Interviewer: What is the target?

Designer: It is a HIT family protein from the Terrabacteria group, and the sequence may cover just one domain. The binder is a 94-residue minibinder.

Interviewer: The target sequence is: MPQEVLAGSGVIVPKAHRETLFDLTPEEWQDTYALLQKVKALLDDQLAPDGYNVGWNSGKVAGQHIAHAHLHVIPRFADEPYAGKGIRHWLKQPENRRPGLC

The starting binder is: EKIRLIVDDRGEKNVILELTLTKERKKGKTIYGVKTSRYNVKTKEEKILKEKEISKKEFEKLKKAIRSGEFPDSLFEKYFNEPPPGPLPPVIIV

Predicted starting complex, target first:
Amino acid sequence: MPQEVLAGSGVIVPKAHRETLFDLTPEEWQDTYALLQKVKALLDDQLAPDGYNVGWNSGKVAGQHIAHAHLHVIPRFADEPYAGKGIRHWLKQPENRRPGLC
Amino acid sequence: EKIRLIVDDRGEKNVILELTLTKERKKGKTIYGVKTSRYNVKTKEEKILKEKEISKKEFEKLKKAIRSGEFPDSLFEKYFNEPPPGPLPPVIIV
């Protein structure tokens, strides 16, 4: 049975409709922070990951395909073929250079 | 094959509520399950609230509810045996 890529990853979403993180209220930010701490504790216990990527995609150009804010929580493991490569690694490849600026 | 909904229990500082859906193939047949539990992230204590085999129809209903981000209160009460703890962001762990 094949394992899922990025096993254990998930999203934290506000219950109210907020298109991006920039639309969250201060209370929703506090709730998101509190839940993130509990989720990390859970994942530490169940999966013992070696690190995390945590982040938001805001806007279609940034890969947001659902217009509802969601905070990605991605446990990472030292035995991944791409271990050591963060979220910026793939975006900063020379092929991603904007054609009109340079 | 494994889908989880995690809900923050705002009334209990170190506690989350978790619903886990499973889909397994055993002996040539597909088995669908649901488990709900109360988990303390500090003590690591788990209290199982419900664990049972469900139909494919119920599995797909729960799966769609989790993926929508709008888990109905009636469905929450059915599987957690208590009303939702208030307006909370759900967590979907795949």
């Amino acid at each position: 049975m094949p394992q899922e890529v990025l096993a254990g990853s998930g999203v934290i979403v506000p219950k109210a409709h907020r298109e991006t993180l920039f639309d969250l209220t201060p209370e929703e930010w506090q709730d998101t922070y509190a839940l993130l701490q509990k989720v990390k504790a859970l994942l530490d216990d169940q999966l013992a990951p070696d690190g995390y990527n945590v982040g938001w995609n805001s806007g279609k150009v940034a890969g947001q395909h659902i217009a509802h804010a969601h905070l990605h929580v991605i446990p990472r493991f030292a035995d991944e073929p791409y271990a050591g490569k963060g979220i910026r690694h793939w975006l900063k490849q020379p092929e991603n250079r904007r054609p009109g600026l340079c | 094959e494994k889908i989880r909904l995690i809900v923050d229990d705002r009334g209990e500082k170190n506690v989350i509520l978790e619903l886990t859906l499973t889909k397994e193939r055993k002996k040539g047949k597909t088995i669908y399950g649901v488990k709900t539990s109360r988990y303390n992230v500090k003590t690591k204590e788990e209290k199982i609230l419900k664990e049972k085999e469900i139909s494919k129809k119920e599995f797909e209903k729960l799966k769609k509810a989790i993926r929508s981000g709008e888990f109905p209160d009636s469905l929450f009460e059915k599987y957690f045996n208590e009303p939702p703890p208030g307006p909370l962001p759900p967590v979907i762990i795949v």

Where is the site?

Designer: It spans the target's strand from Gly10 to Val13, nearby loops, and a helical face that includes Asp31, Leu35, Lys38, Leu42, Asp45 and Gln46. The binder's C-terminal strand pairs with the target strand, while its other strands and loops meet the helix. All the structures and binding outcomes here come from computation, not measurement.

Interviewer: The first design has p.Arg10Pro. What happens?

Designer: The binder's Arg10, in a loop, forms a salt bridge with the target's Asp31. Replacing it is computed to be neutral. Proline makes no lasting contact, so the bridge appears dispensable. The starting binder remains the parent sequence, the best so far and the basis for the next change.

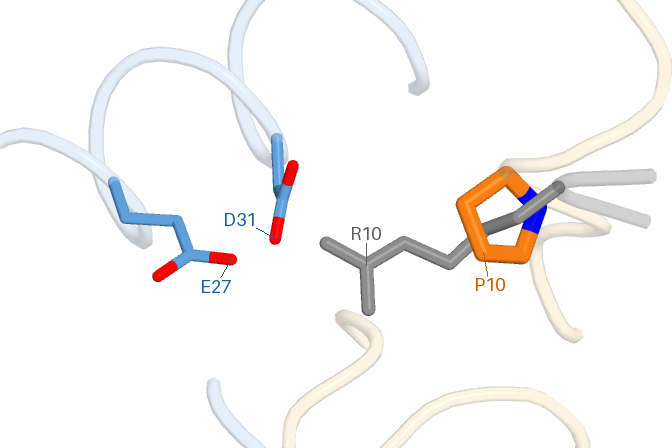
The p.Arg10Pro change near the target's Glu27 and Asp31, with the old side chain gray, the new one orange and target residues blue. Only one of the repeated predictions is pictured each time, with dashes for its possible hydrogen bonds; only those that persist from model to model count as bonds in the text.

Interviewer: What about p.Gly69Asn?

Designer: Gly69 sits in a binder loop with no steady hold on the target. This change is computed to be favorable and joins the parent sequence. Asparagine grazes the target's Val13, Pro14 and His68, while the binder's Asp73 loses its salt bridge to the target's Lys15. A side chain may help fill the edge of the interface, though such light contacts explain little.

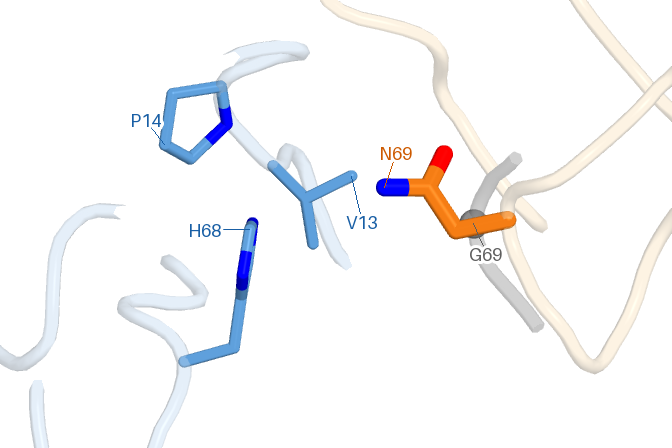
The p.Gly69Asn change beside the target's Val13, Pro14 and His68.

Interviewer: And reversing a charge with p.Glu12Lys?

Designer: The binder's loop residue Glu12 hydrogen-bonds through its backbone to the target's Lys38. The computed effect is neutral, so the parent sequence stands. Lysine keeps that bond, which probably explains why the charge matters so little.

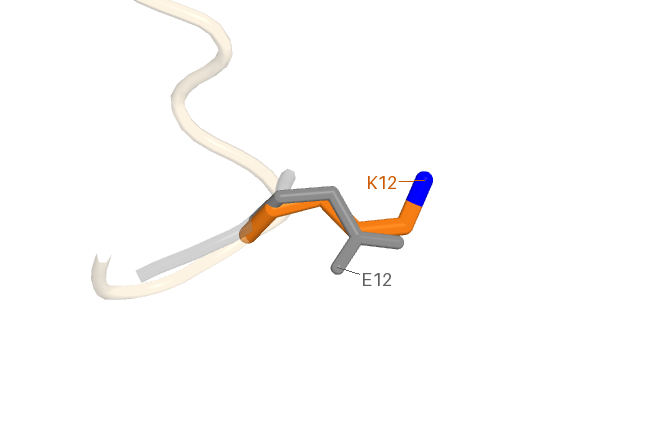
The p.Glu12Lys change, with no target residue near enough to be drawn.

Interviewer: How does p.Pro90Phe fare?

Designer: Pro90, in the binder's C-terminal strand, pairs backbone to backbone with the target's Val13 and packs against it. Phenylalanine is computed to be favorable and is carried forward. It keeps both interactions, while the binder's Leu88 gains packing on the target's Asp31, and Pro89 on the target's Leu35. Releasing proline's backbone constraint may let the neighboring loop settle against the helix.

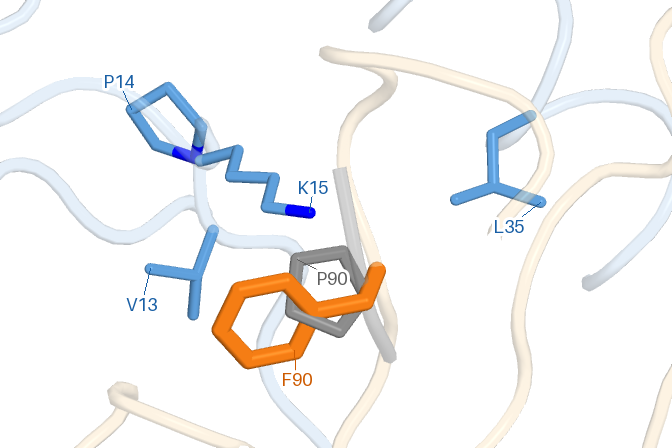
The p.Pro90Phe change among the target's Val13, Pro14, Lys15 and Leu35.

Interviewer: What does p.Lys44Gln do?

Designer: Lys44, on a binder strand, lies against the target's Asp45 and forms a salt bridge with it. The design is computed to be about level with the parent sequence, which keeps lysine. Glutamine still packs there and makes a hydrogen bond, so a neutral polar partner seems sufficient.

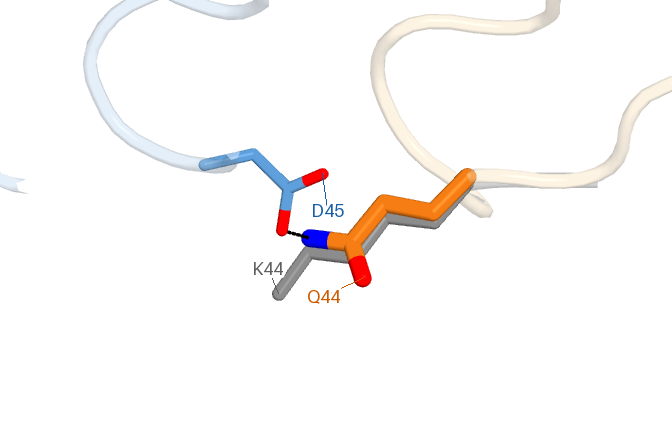
The p.Lys44Gln change next to the target's Asp45.

Interviewer: What about p.Pro89Phe?

Designer: The binder's loop residue Pro89 rests on the target's Asp31 and Leu35. This change is computed to be unfavorable and is dropped. Phenylalanine packs on the target's Val13 instead, and the binder's Phe90 loses its packing there. Other contacts appear, including the Asp73 bridge to the target's Lys15, but they apparently cannot replace compact proline's fit against the helix.

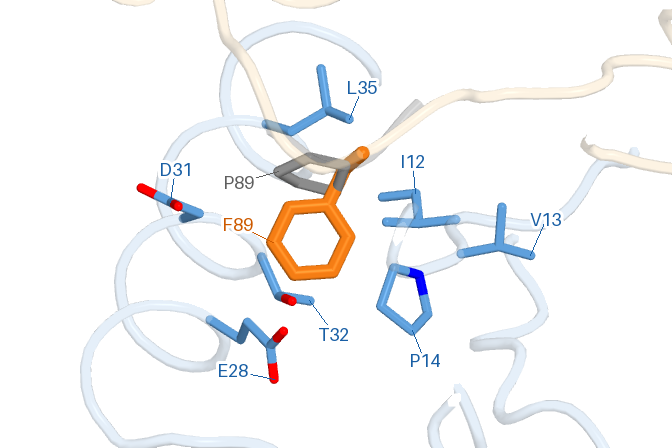
The p.Pro89Phe change with target residues including Val13, Asp31 and Leu35.

Interviewer: And p.Ile16Tyr?

Designer: Ile16, on the binder's second strand, packs against the target's Lys38 and Leu42. Tyrosine is computed to be strongly unfavorable, so isoleucine stays. The new ring finds no stable contact. The binder also loses Val15's backbone bond to the target's Lys38, Tyr39's bond to the target's Asp45 and Asp8's packing on the target's Leu35. Although binder residues 69 and 70 gain contacts, the bulky ring probably unsettles the fit along the helix.

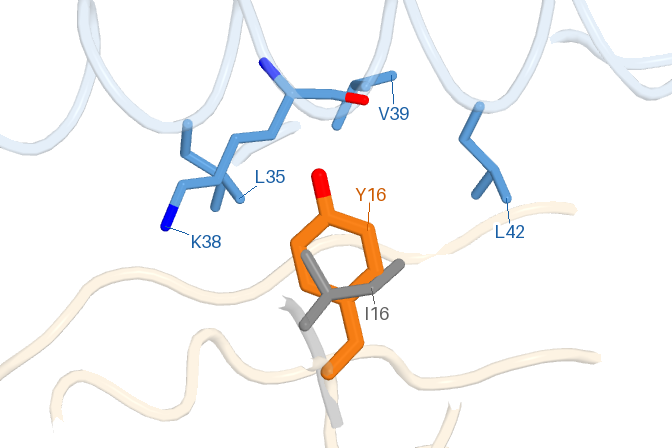
The p.Ile16Tyr change facing the target's Leu35, Lys38, Val39 and Leu42.

Interviewer: How about p.Pro89Leu?

Designer: This again replaces the binder proline lying on the target's Asp31 and Leu35. It is computed to be unfavorable and is not kept. Leucine packs on the target's Val13 and Lys15 and takes over the backbone pairing with Val13 from the binder's Phe90, while the binder's Val91 leaves the target's Leu35. Both replacements turn toward Val13, suggesting that proline holds this loop in position for the strand that follows.

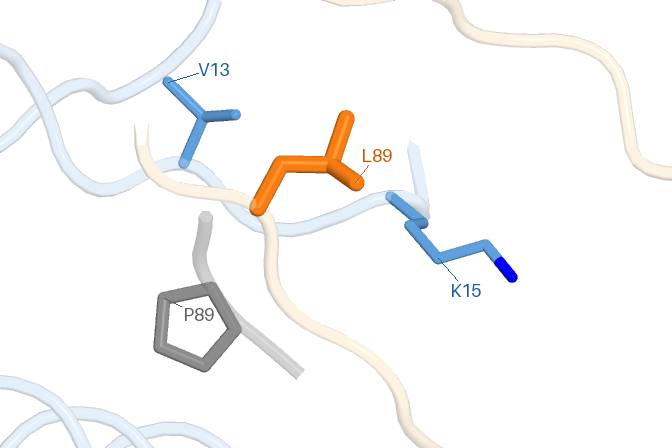
The p.Pro89Leu change near the target's Val13 and Lys15, with the old binder superimposed on the new pose.

Interviewer: What happens with p.Arg4Glu?

Designer: Arg4, on the binder's first strand, hydrogen-bonds to the target's Gln46. The computed result is unfavorable, leaving the parent sequence as it is. Glutamate only brushes Gln46. It is shorter and cannot donate a hydrogen bond when charged, so it may be unable to stand in for arginine.

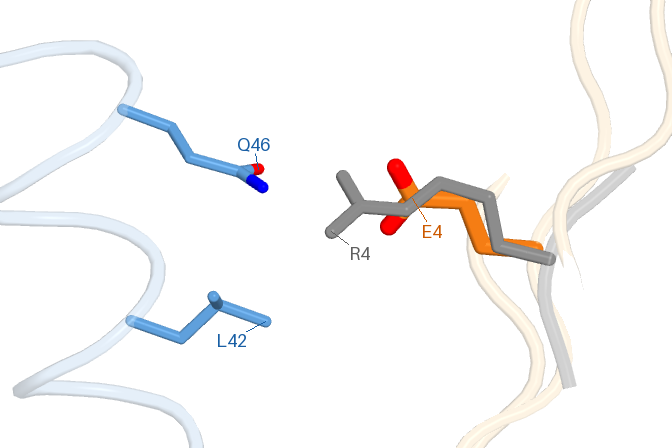
The p.Arg4Glu change near the target's Leu42 and Gln46.

Interviewer: And p.Leu88Asp?

Designer: The binder's loop residue Leu88 packs against the target's Asp31. Aspartate is computed to be unfavorable here and is set aside. It puts a negative charge close to that of Asp31, so repulsion and the lost packing are the likely causes.

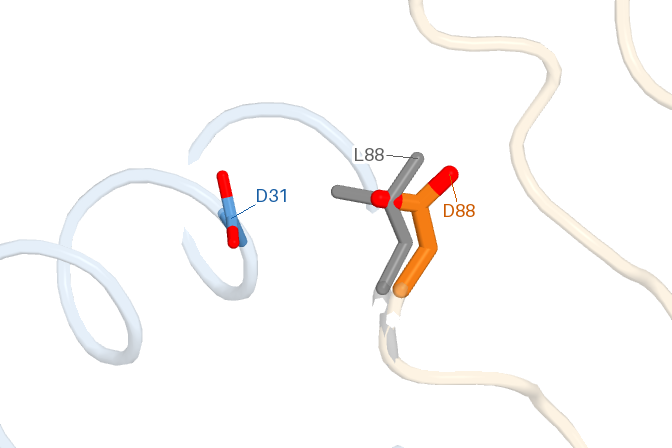
The p.Leu88Asp change beside the target's Asp31.

Interviewer: What does p.Ile93Ala do?

Designer: Ile93, near the end of the binder's C-terminal strand, lies against the target's Gly8. Shortening it is computed to be unfavorable, so it stays. Alanine makes only glancing contact with the target's Ser9, Gly10 and Val11. Glycines leave the backbone exposed, and a methyl group is probably too small to cover this surface.

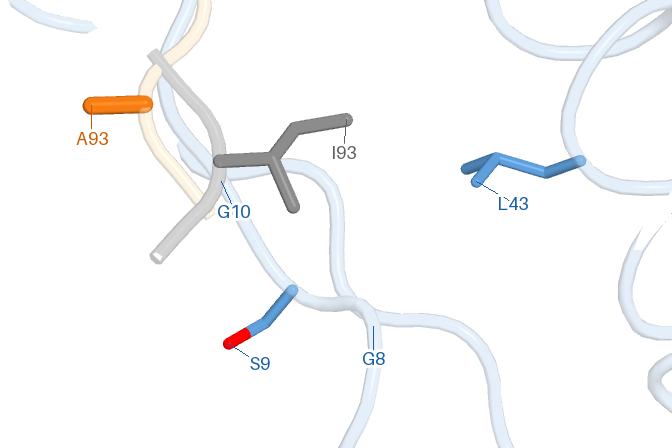
The p.Ile93Ala change by the target's Gly8, Ser9, Gly10 and Leu43.

Interviewer: What about p.Asp73Glu?

Designer: In the parent sequence, Asp73 on a binder helix only just reaches the target's Lys15. The change is computed to make no real difference and is not adopted. Glutamate has no persistent contact. The bridge to Lys15 comes and goes across designs without tracking their outcomes, so it seems peripheral.

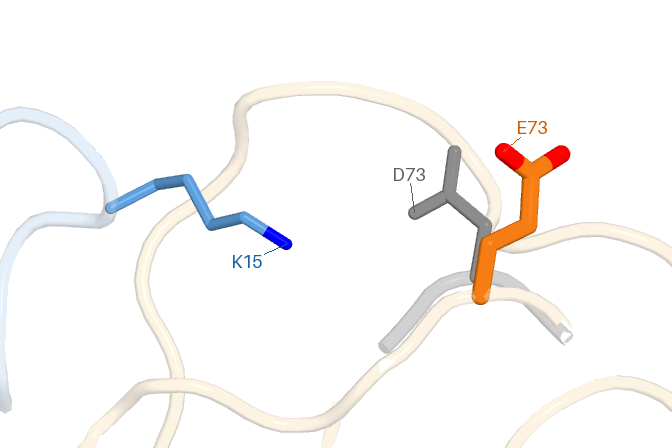
The p.Asp73Glu change near the target's Lys15.

Interviewer: And p.Ile93His?

Designer: This replaces the same binder isoleucine that covers the target's Gly8. Histidine is computed to be unfavorable and is left out. It hydrogen-bonds to the backbone of Gly8 and packs on the target's Gly10, and the binder's Val91 gains contact with the target's Ile12. New contacts alone do not ensure a better design. Together with alanine, this suggests that the position needs nonpolar bulk.

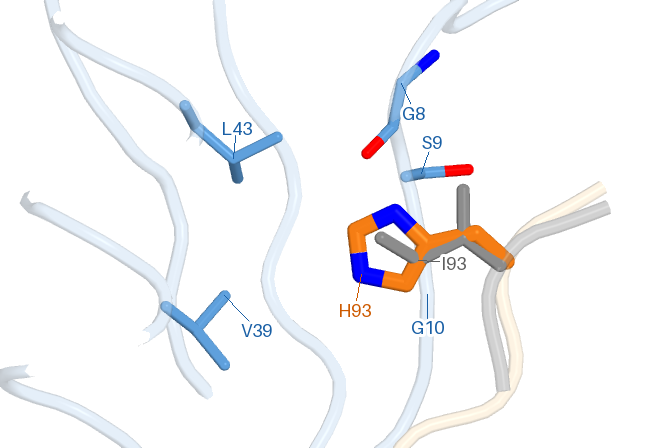
The p.Ile93His change among the target's Gly8, Ser9, Gly10, Val39 and Leu43.

Interviewer: How does p.Phe90Tyr compare?

Designer: The binder's Phe90 has backbone pairing and packing with the target's Val13. Adding a hydroxyl is computed to be neutral, so the parent sequence retains phenylalanine. Tyrosine preserves both interactions, and the binder's Asp73 bridges to the target's Lys15 again. Either aromatic ring seems to serve.

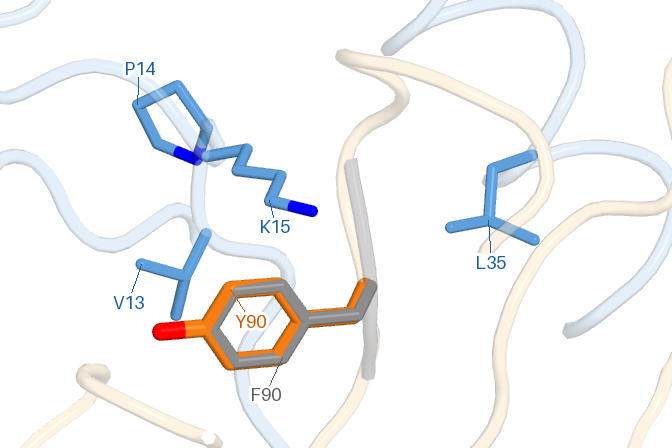
The p.Phe90Tyr change among the target's Val13, Pro14, Lys15 and Leu35.

Interviewer: What about p.Arg4Leu?

Designer: The binder's Arg4 supplies the hydrogen bond to the target's Gln46. Leucine is computed to be unfavorable, and arginine stays. The new side chain makes no steady contact, and the binder's Ile16 loses its packing on the target's Leu42. A nonpolar group cannot make that bond, and losing it may loosen the neighboring fit.

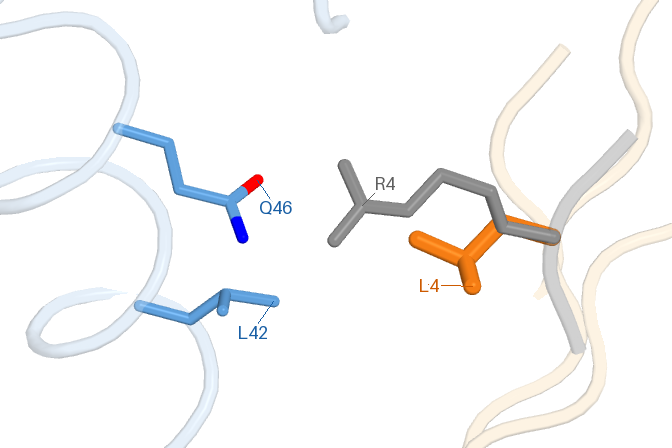
The p.Arg4Leu change near the target's Leu42 and Gln46.

Interviewer: And p.Arg4Phe?

Designer: The same bond from binder Arg4 to target Gln46 is involved. This design is computed to be strongly unfavorable and is discarded. Phenylalanine has no lasting contact with the target. All three replacements lose the bond, pointing to a need for a long hydrogen-bond donor, though the contacts do not explain why the ring costs so much more.

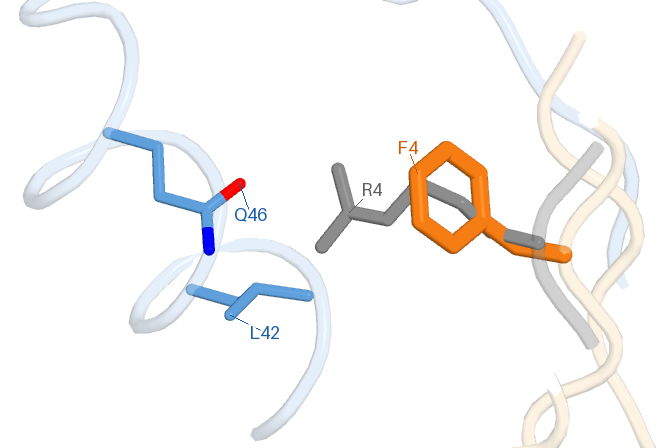
The p.Arg4Phe change near the target's Leu42 and Gln46.

Interviewer: What happens with p.Val91Met?

Designer: Val91, in the binder's C-terminal strand, packs on the target's Leu35 and Val39. Methionine is computed to be favorable and enters the parent sequence. It keeps Val39 and, in place of Leu35, reaches the target's Gly10, Val11, Ile12 and Val73. Its long, flexible side chain probably fills the nonpolar space between strand and helix better. Elsewhere, the binder's Asn69 packs on the target's Val13 and its Asp73 bridges to Lys15, while its Asp8 leaves Leu35.

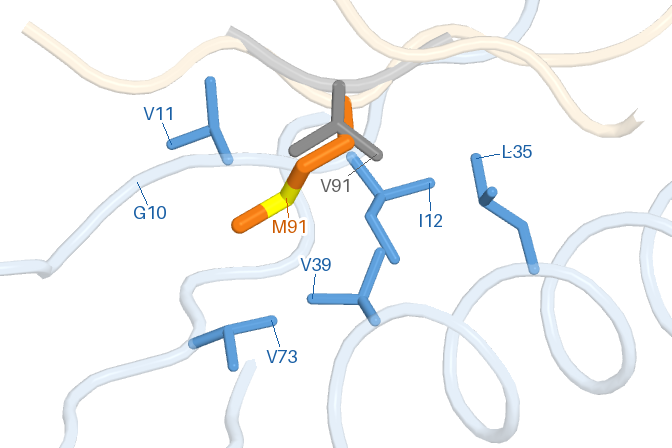
The p.Val91Met change among the target's Gly10, Val11, Ile12, Leu35, Val39 and Val73.

Interviewer: Which design is best overall?

Designer: The one combining p.Gly69Asn, p.Pro90Phe and p.Val91Met. It is computed to be far more favorable than the start, and its interface is predicted with confidence.

Its sequence is: EKIRLIVDDRGEKNVILELTLTKERKKGKTIYGVKTSRYNVKTKEEKILKEKEISKKEFEKLKKAIRSNEFPDSLFEKYFNEPPPGPLPFMIIV

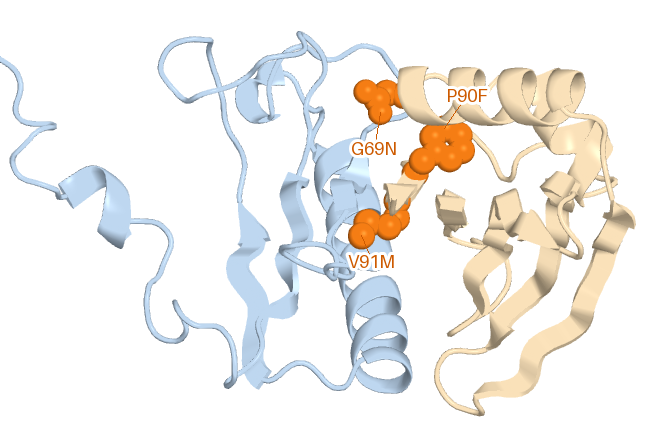
The whole final complex, with the target pale blue, the binder pale orange and the side chains that differ from the start as orange spheres.

Interviewer: So what does this target want from a binder?

Designer: The predictions favor a strand paired with the target's Val11 and Val13. Along it, the binder does best with an aromatic residue at 90, a long, flexible nonpolar one at 91 and a bulky aliphatic one at 93. Just before it, they favor proline at 89 and leucine at 88, and in a separate loop, asparagine over glycine at 69.

Against the target's helix, they favor binder Ile16 on Lys38 and Leu42, and a long donor, Arg4, reaching Gln46. Binder positions 10, 12, 44 and 73 tolerate the changes tried, so their salt bridges or exact side chains seem secondary.

The predictions argue against a large ring at binder position 16, an acidic or nonpolar residue at 4, a larger nonpolar replacement for Pro89, a small or polar residue at 93, and a negative charge at 88 beside the target's Asp31.